Mutating an antibody Fv against the NrdR ATP-cone domain

The target is the ATP-cone domain of the transcriptional repressor NrdR from Burkholderia mallei: PAVVKKDGSRTEFDRRKIVASMQLALRKRPVAADAIDAAVARIEYQLLASGEREVRSEKLGELVMNELRQLDTIAYVRFASVYRRFEDVSE

The starting antibody Fv: VH: EVQLVQSGAEVKKPGSSVKVSCKASGYTFTGAFMHWVRQAPGQGLEWIGEIEPLFGETKYNQKFKDRATLTVDKSTSTAYMELSSLRSEDTAVYYCARDLFVIFEPTGMVWGQGTLVTVSS VL: DIQMTQSPSSVSASVGDRVTITCKASQSIQWFLAWYQQKPGKSPKLLIYKDSDLQSGVPSRFSDSGSGTDFTLTISSLQPEDFATYFCQQNFDSSLTFGGGTKVEIK

The site is mostly helical. It mixes basic target residues, including R16, K17, R27, K28 and R78, with nonpolar ones such as I18, L24, F79, V82 and F86, and also takes in polar S21 and Q23 and acidic D37. Numbering is sequential along each chain and follows no antibody scheme. Every structure and outcome here is a computer prediction, not a laboratory measurement.

Round 1. Do heavy-chain T28S, I103L and F104Q with light-chain F32Y hold the target more firmly than the starting design does?

Result: No, about as firmly, by prediction. The mutations are conservative apart from an amide replacing a ring in CDR-H3. Neither design can be placed reliably on the target, so the start remains the best design so far.

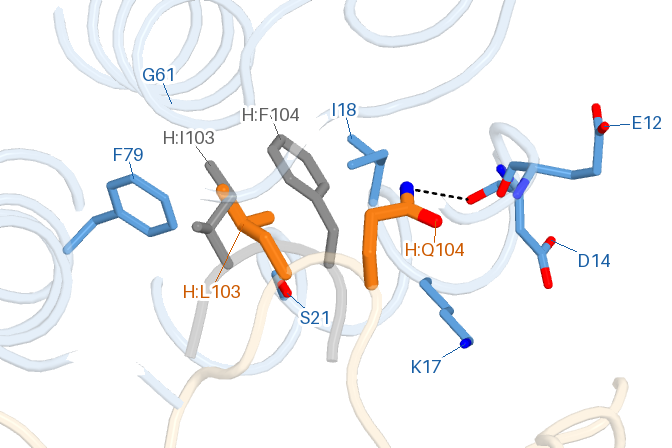
Heavy-chain F104Q and I103L with target K17, I18, S21 and F79, with old side chains gray, new ones orange and target residues blue. These views use one predicted model apiece and draw its polar contacts as dashes; only those that persist from model to model count as bonds in the text.

Round 2. Is it true that heavy-chain T30Y, T58Y and I103W would leave binding unaffected?

Result: Yes, predicted binding is essentially unaffected. Adding an aromatic ring to each heavy-chain CDR yields no clear binding arrangement, and the mutations are dropped.

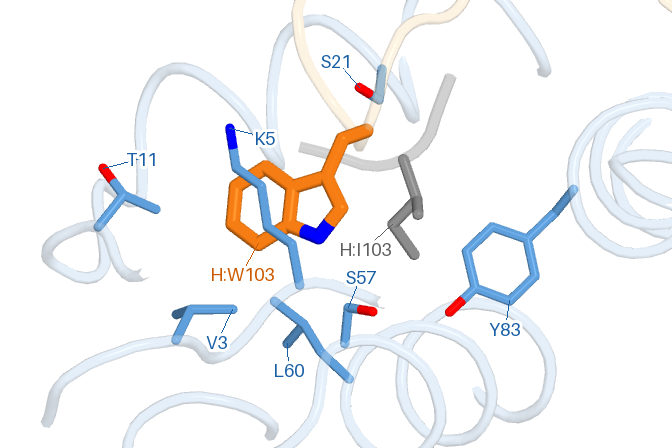
Heavy-chain I103W with target V3, K5, L60 and Y83.

Round 3. Are heavy-chain H35W, F101Y and V102N worth making?

Result: Not for binding, as no change is expected. CDR-H1 gains bulk and CDR-H3 gains polar groups, but the placement stays uncertain.

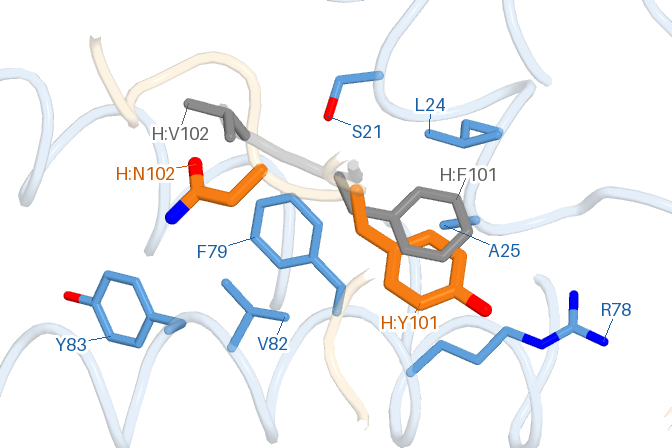
Heavy-chain F101Y and V102N with target S21, L24, F79 and V82.

Round 4. Is the target held more firmly with heavy-chain E57D and D99Y plus light-chain Q30N and S94E?

Result: No, less firmly in the model. Two side chains shorten, CDR-H3 loses an acid and CDR-L3 gains one. There are no dependable contacts to explain the loss.

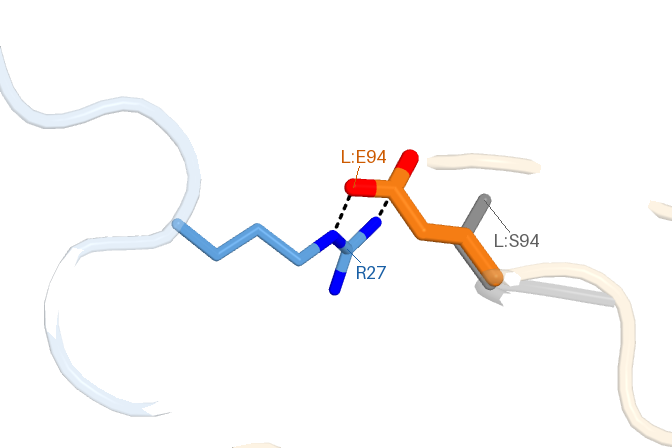
Light-chain S94E with target R27, the old binder overlaid on the new pose.

Round 5. Would heavy-chain I103L with light-chain D51A and N91D leave binding as it is?

Result: Probably not, since predicted binding seems to drop. In effect a negative charge moves from CDR-L2 to CDR-L3, and the Fv still has no settled position.

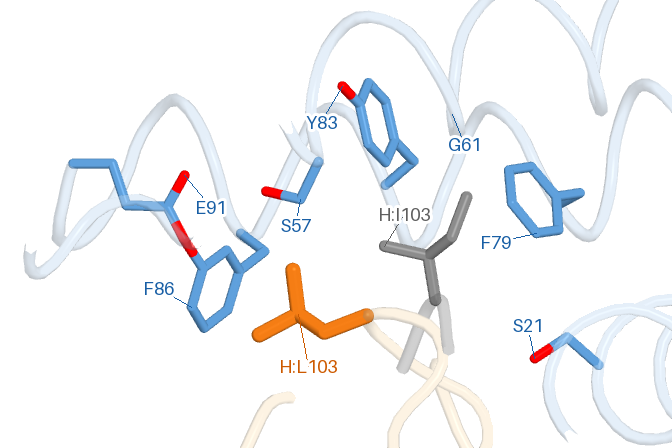
Heavy-chain I103L with target S21, F79, Y83 and F86.

Round 6. How about heavy-chain T30W with light-chain W31E and D93W?

Result: Best left out, as binding is predicted to fall. CDR-H1 and CDR-L3 acquire tryptophans while CDR-L1 trades one for an acid. The structure is too uncertain to assign blame.

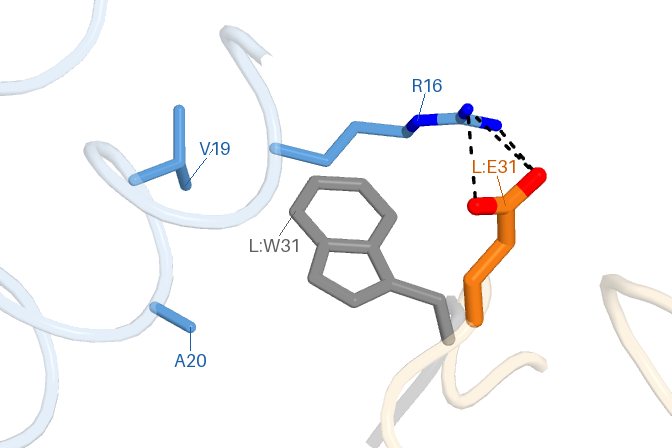
Light-chain W31E with target R16, V19 and A20.

Round 7. Do heavy-chain H35E, E50Q and F104Y with light-chain F32Y tighten the hold?

Result: No, the computed hold is weaker. An acid shifts from CDR-H2 to CDR-H1 and two rings gain hydroxyls, with no clear interface emerging.

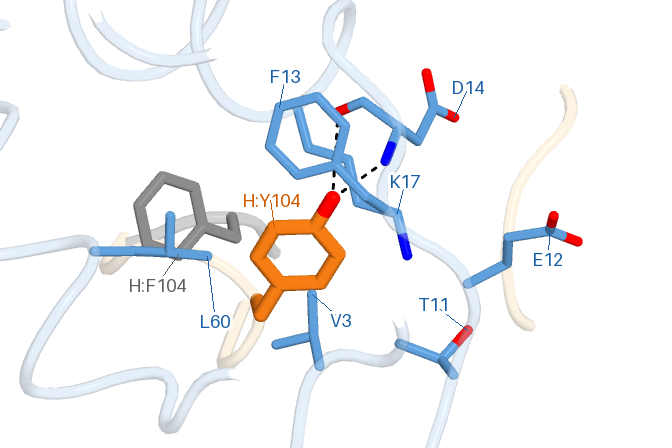
Heavy-chain F104Y with target V3, F13, K17 and L60.

Round 8. Is binding indifferent to heavy-chain F33Q and E105Q with light-chain W31Y?

Result: No, it is expected to drop. The set removes aromatic surface from CDR-H1 and CDR-L1 and a charge from CDR-H3. Without a reliable structure, which loss matters stays open.

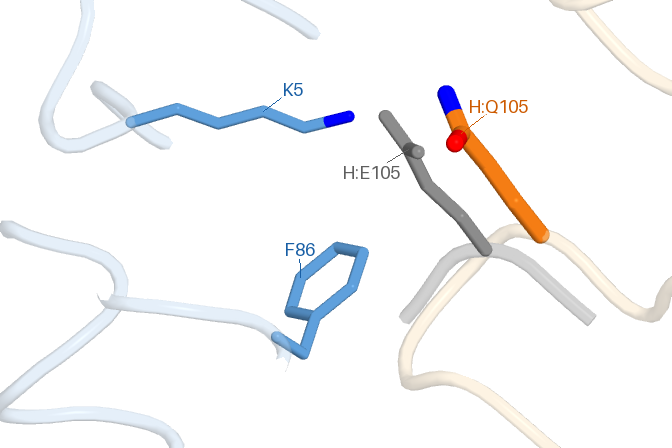
Heavy-chain E105Q with target K5 and F86.

Round 9. Would heavy-chain T28N, F55L and E105D be worthwhile?

Result: Likely not, because modelled binding probably falls. CDR-H2 loses a ring and the CDR-H3 acid loses reach, though what either would touch is unresolved.

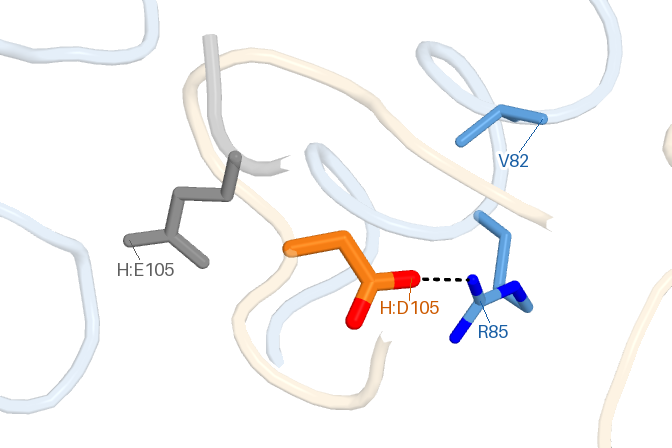
Heavy-chain E105D with target V82 and R85, the old binder overlaid on the new pose.

Round 10. Does heavy-chain I103L with light-chain W31F and D51A give a firmer grip?

Result: No, the predicted grip is about the same. A smaller CDR-L1 ring and the removal of a CDR-L2 acid leave the placement uncertain. The start is still the best design so far.

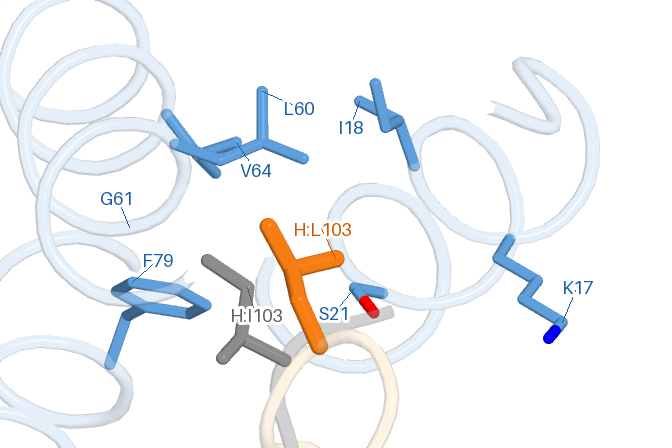
Heavy-chain I103L with target K17, I18, V64 and F79.

Round 11. Is it true that heavy-chain F55L with light-chain Q30R and D51A makes no difference?

Result: No, predicted binding rises, and the Fv now takes a well-defined position. Heavy-chain L55 in CDR-H2 rests against target I74, and light-chain R30 in CDR-L1 forms a salt bridge with target D37. Light-chain A51 in CDR-L2 grazes target R16, K17 and A20.

Heavy-chain F55L and light-chain D51A appear in earlier sets without benefit, which hints that the new charge pair matters, but the accompanying mutations differ and nothing isolates it. All three are carried forward.

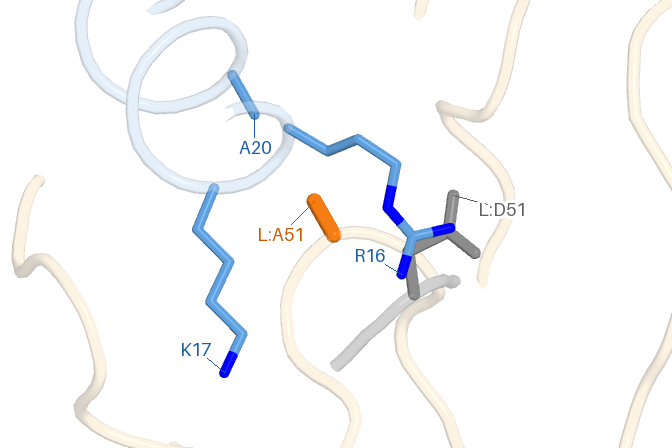
Light-chain D51A with target R16, K17 and A20, the old binder overlaid on the new pose.

Round 12. Consider heavy-chain V102P and F104V with light-chain N91S. Worth it?

Result: Probably, yes. A gain in binding is predicted. In CDR-H3, heavy-chain V102 only brushes target S21 and V82, whereas proline sits against target K17, A20 and S21. Heavy-chain position 104 leaves target V3 and L60 for V82 and F86. Alongside, heavy-chain F101 picks up target S21, and heavy-chain I103 picks up target K17 and I18.

Proline restricts the backbone and, together with the smaller valine, may help seat the loop against the helices. That apparently outweighs the hydrogen bonds lost from light-chain N91 to target R27 and from the heavy-chain T58 backbone to target K28. The set is kept.

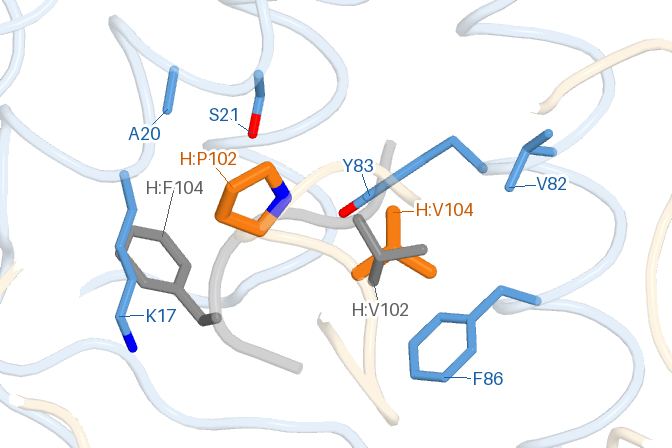
Heavy-chain F104V and V102P with target K17, S21, V82 and F86, the old binder overlaid on the new pose.

Round 13. Do heavy-chain V104F and E105D with light-chain W31F and F92Y bind the target more firmly than the best design so far?

Result: No, about as firmly in the model. Heavy-chain F104 adds target F79 and Y83 to the valine's contacts, but the shorter heavy-chain D105 loses glutamate's salt bridge to target K5 and its packing against F86. Gain and loss may cancel. The light-chain positions retain their partners, and nothing is carried forward.

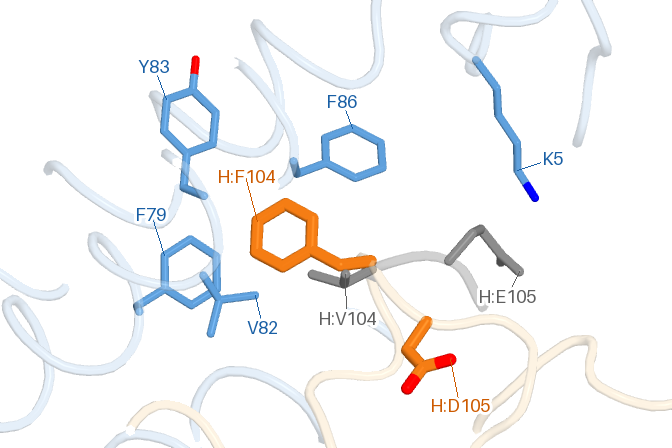
Heavy-chain V104F and E105D with target K5, F79, Y83 and F86.

Round 14. Would binding be unaffected by heavy-chain H35E and P102F with light-chain W31D?

Result: No, predicted binding drops sharply, and the Fv loses its defined position. Phenylalanine may fit poorly where proline meets target K17, A20 and S21, and aspartate lacks the ring that light-chain W31 lays against target R16 and V19. Heavy-chain H35 only skims target R27, but its replacement could also contribute.

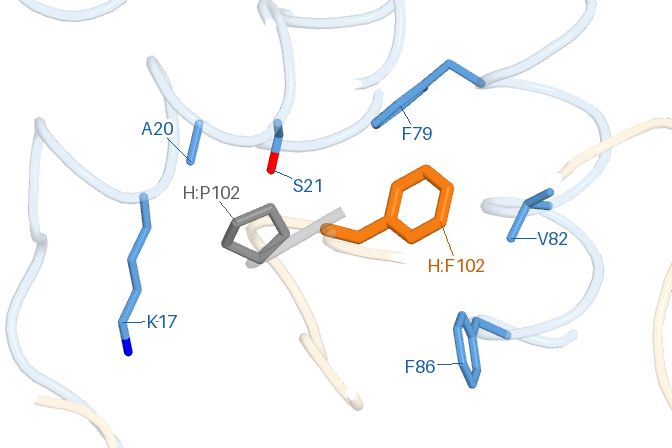
Heavy-chain P102F with target K17, A20, S21 and F79.

Round 15. Is there a case for heavy-chain Y27I, T28D and P102R with light-chain K50L?

Result: Not for binding, which is expected to stay level. The Fv shifts, and heavy-chain R102 leaves proline's patch to lie against target F86 and pair with target E91. Heavy-chain D99 gains a salt bridge to target R27, while light-chain position 50 trades target A20 for R16 and K17.

In exchange, the backbone hydrogen bond from heavy-chain position 27 to target R85 goes, as do the hydrogen bond from heavy-chain T28 to target S81 and the packing of heavy-chain F101 against target S21 and A25. It looks like an even trade, and the round 12 design stands.

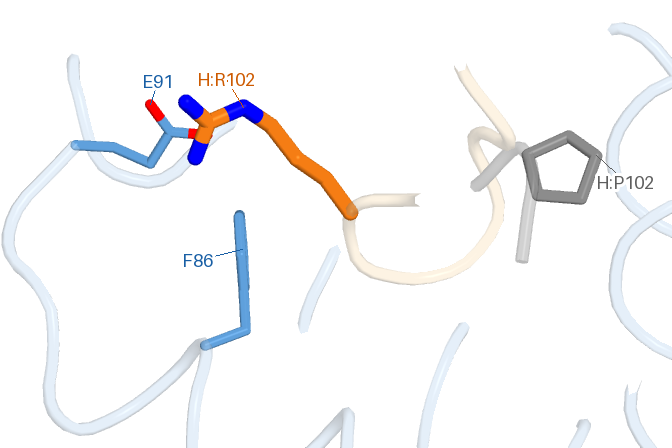
Heavy-chain P102R with target F86 and E91, the old binder overlaid on the new pose.

Round 16. Do light-chain F32N, A51N and D93E strengthen the hold?

Result: No, the computed hold weakens. The ring of light-chain F32 covers target A20 and Q23, while asparagine hardly reaches Q23. Light-chain N51 keeps the backbone hydrogen bond to target R16 but loses the packing, and light-chain E93 finds no lasting partner. Heavy-chain E50 also loses its salt bridge to target R27. New contacts, including a salt bridge from heavy-chain E57 to target R29, seem not to compensate.

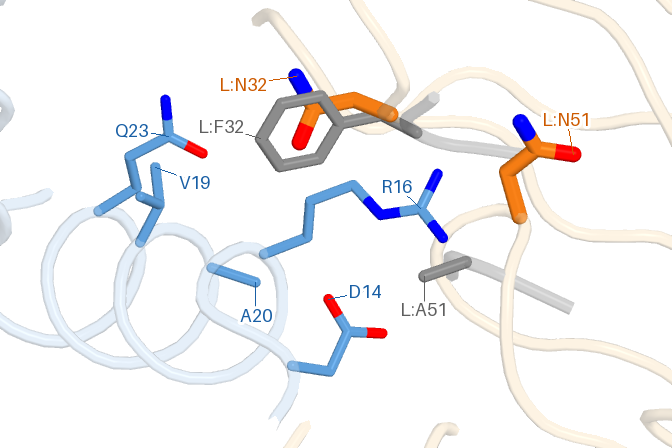
Light-chain F32N and A51N with target R16, A20 and Q23.

Round 17. Is it true that heavy-chain L100G and I103L with light-chain W31F and F32Y leave binding unchanged?

Result: No, binding is predicted to rise, though the local contacts do not show why. Heavy-chain G100 gives up leucine's contact with target V82. Heavy-chain L103 retains target I18, F79 and the backbone hydrogen bond to S21 but packs less widely, and both light-chain rings keep their partners.

The gains lie in CDR-H2, where heavy-chain L54 meets target I74 and V77, and heavy-chain E50 meets target K28. Perhaps the mutations together let the Fv settle differently. All four are kept.

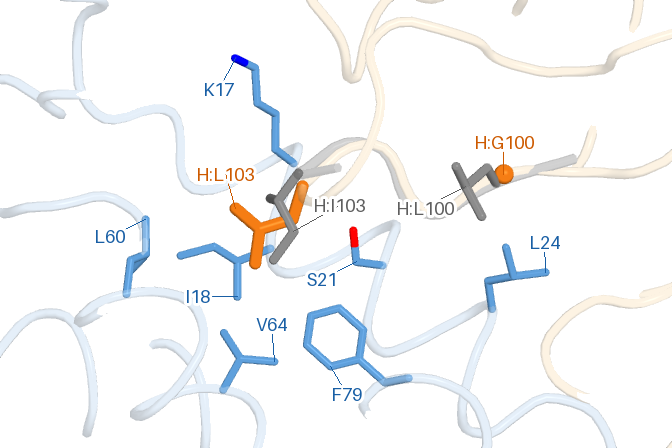
Heavy-chain I103L and L100G with target I18, S21, L24 and F79.

Round 18. Are heavy-chain A32Y and E52D worth adding?

Result: Probably, yes. Stronger binding is predicted. In CDR-H1, alanine has no consistent partner, while tyrosine reaches the nonpolar target V82. In CDR-H2, the shorter aspartate keeps the salt bridge to target R78, and heavy-chain L54 takes over the packing against that arginine, leaving target I74 and V77. Heavy-chain E105 also forms a salt bridge with target K5. Covering V82 while preserving the charge pair is a plausible reason for the gain, and both mutations are retained.

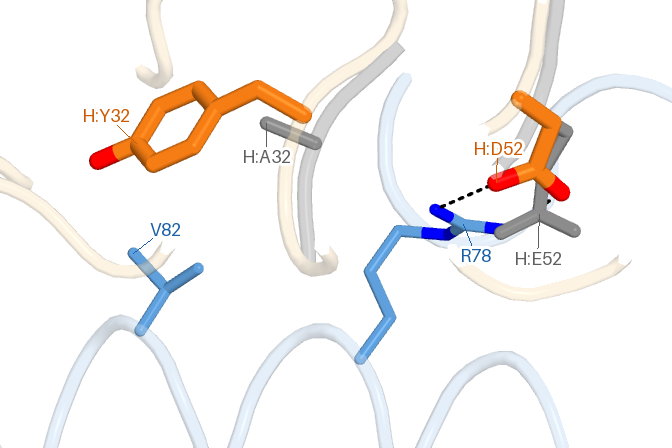
Heavy-chain E52D and A32Y with target R78 and V82.

Round 19. Is the target bound more firmly with heavy-chain T28W, L54D and L103Q?

Result: No, far less firmly by prediction, and the placement becomes unreliable. Tryptophan lacks the threonine hydroxyl that bonds to the backbone of target S81. Aspartate removes a leucine lying along target R78, and glutamine puts a polar amide where leucine meets target I18 and F79. Any of these could be responsible.

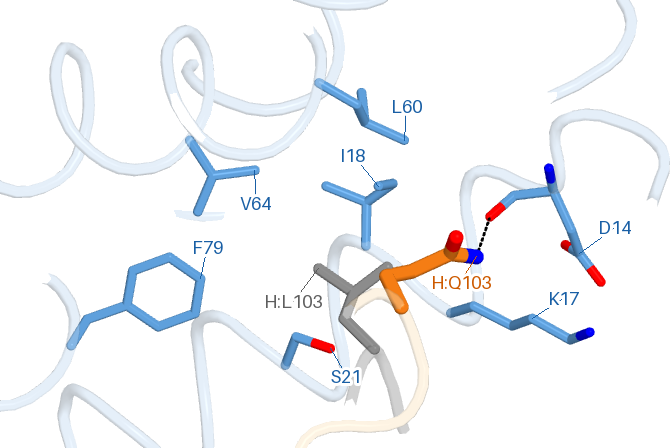
Heavy-chain L103Q with target K17, I18, S21 and F79.

The best design overall comes from round 18, with a confidently modelled interface and far better predicted binding than the start. It carries heavy-chain A32Y, E52D, F55L, L100G, V102P, I103L and F104V, and light-chain Q30R, W31F, F32Y, D51A and N91S.

Its sequence: VH: EVQLVQSGAEVKKPGSSVKVSCKASGYTFTGYFMHWVRQAPGQGLEWIGEIDPLLGETKYNQKFKDRATLTVDKSTSTAYMELSSLRSEDTAVYYCARDGFPLVEPTGMVWGQGTLVTVSS VL: DIQMTQSPSSVSASVGDRVTITCKASQSIRFYLAWYQQKPGKSPKLLIYKASDLQSGVPSRFSDSGSGTDFTLTISSLQPEDFATYFCQQSFDSSLTFGGGTKVEIK

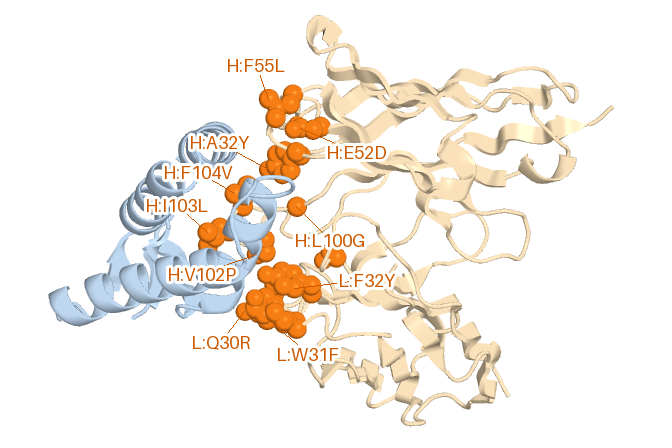
The final complex, with the target pale blue, the binder pale orange and side chains that differ from the start as orange spheres.

What does this target want from a binder? The predictions favor a nonpolar CDR-H3 core against its helices. Heavy-chain F101 spreads over target S21, L24, A25, R78, F79 and V82, and compact heavy-chain P102 fits against target K17, A20 and S21. Aliphatic heavy-chain L103 covers target I18 and F79, while heavy-chain V104 covers target V82, Y83 and F86. Rings suit the flanks: heavy-chain Y32 on target V82, heavy-chain F33 on target R27 and K28, and light-chain F31 and Y32 along target R16, V19, A20 and Q23. Leucines at heavy-chain 54 and 55 meet target R78 and I74.

Around that core, they favor complementary charges. Heavy-chain E50 pairs with target R27 and K28, and heavy-chain D52, D99 and E105 pair with target R78, R27 and K5 respectively. Light-chain D53 and R30 pair with target K17 and D37.

Because every mutation comes in a group, the cautions are inferences. The predictions argue against replacing the rings at light-chain 31 and 32 with acids or small polar residues, making heavy-chain 54 and 103 polar, placing an acid at heavy-chain 35, or putting a bulky ring at heavy-chain 28 or 102.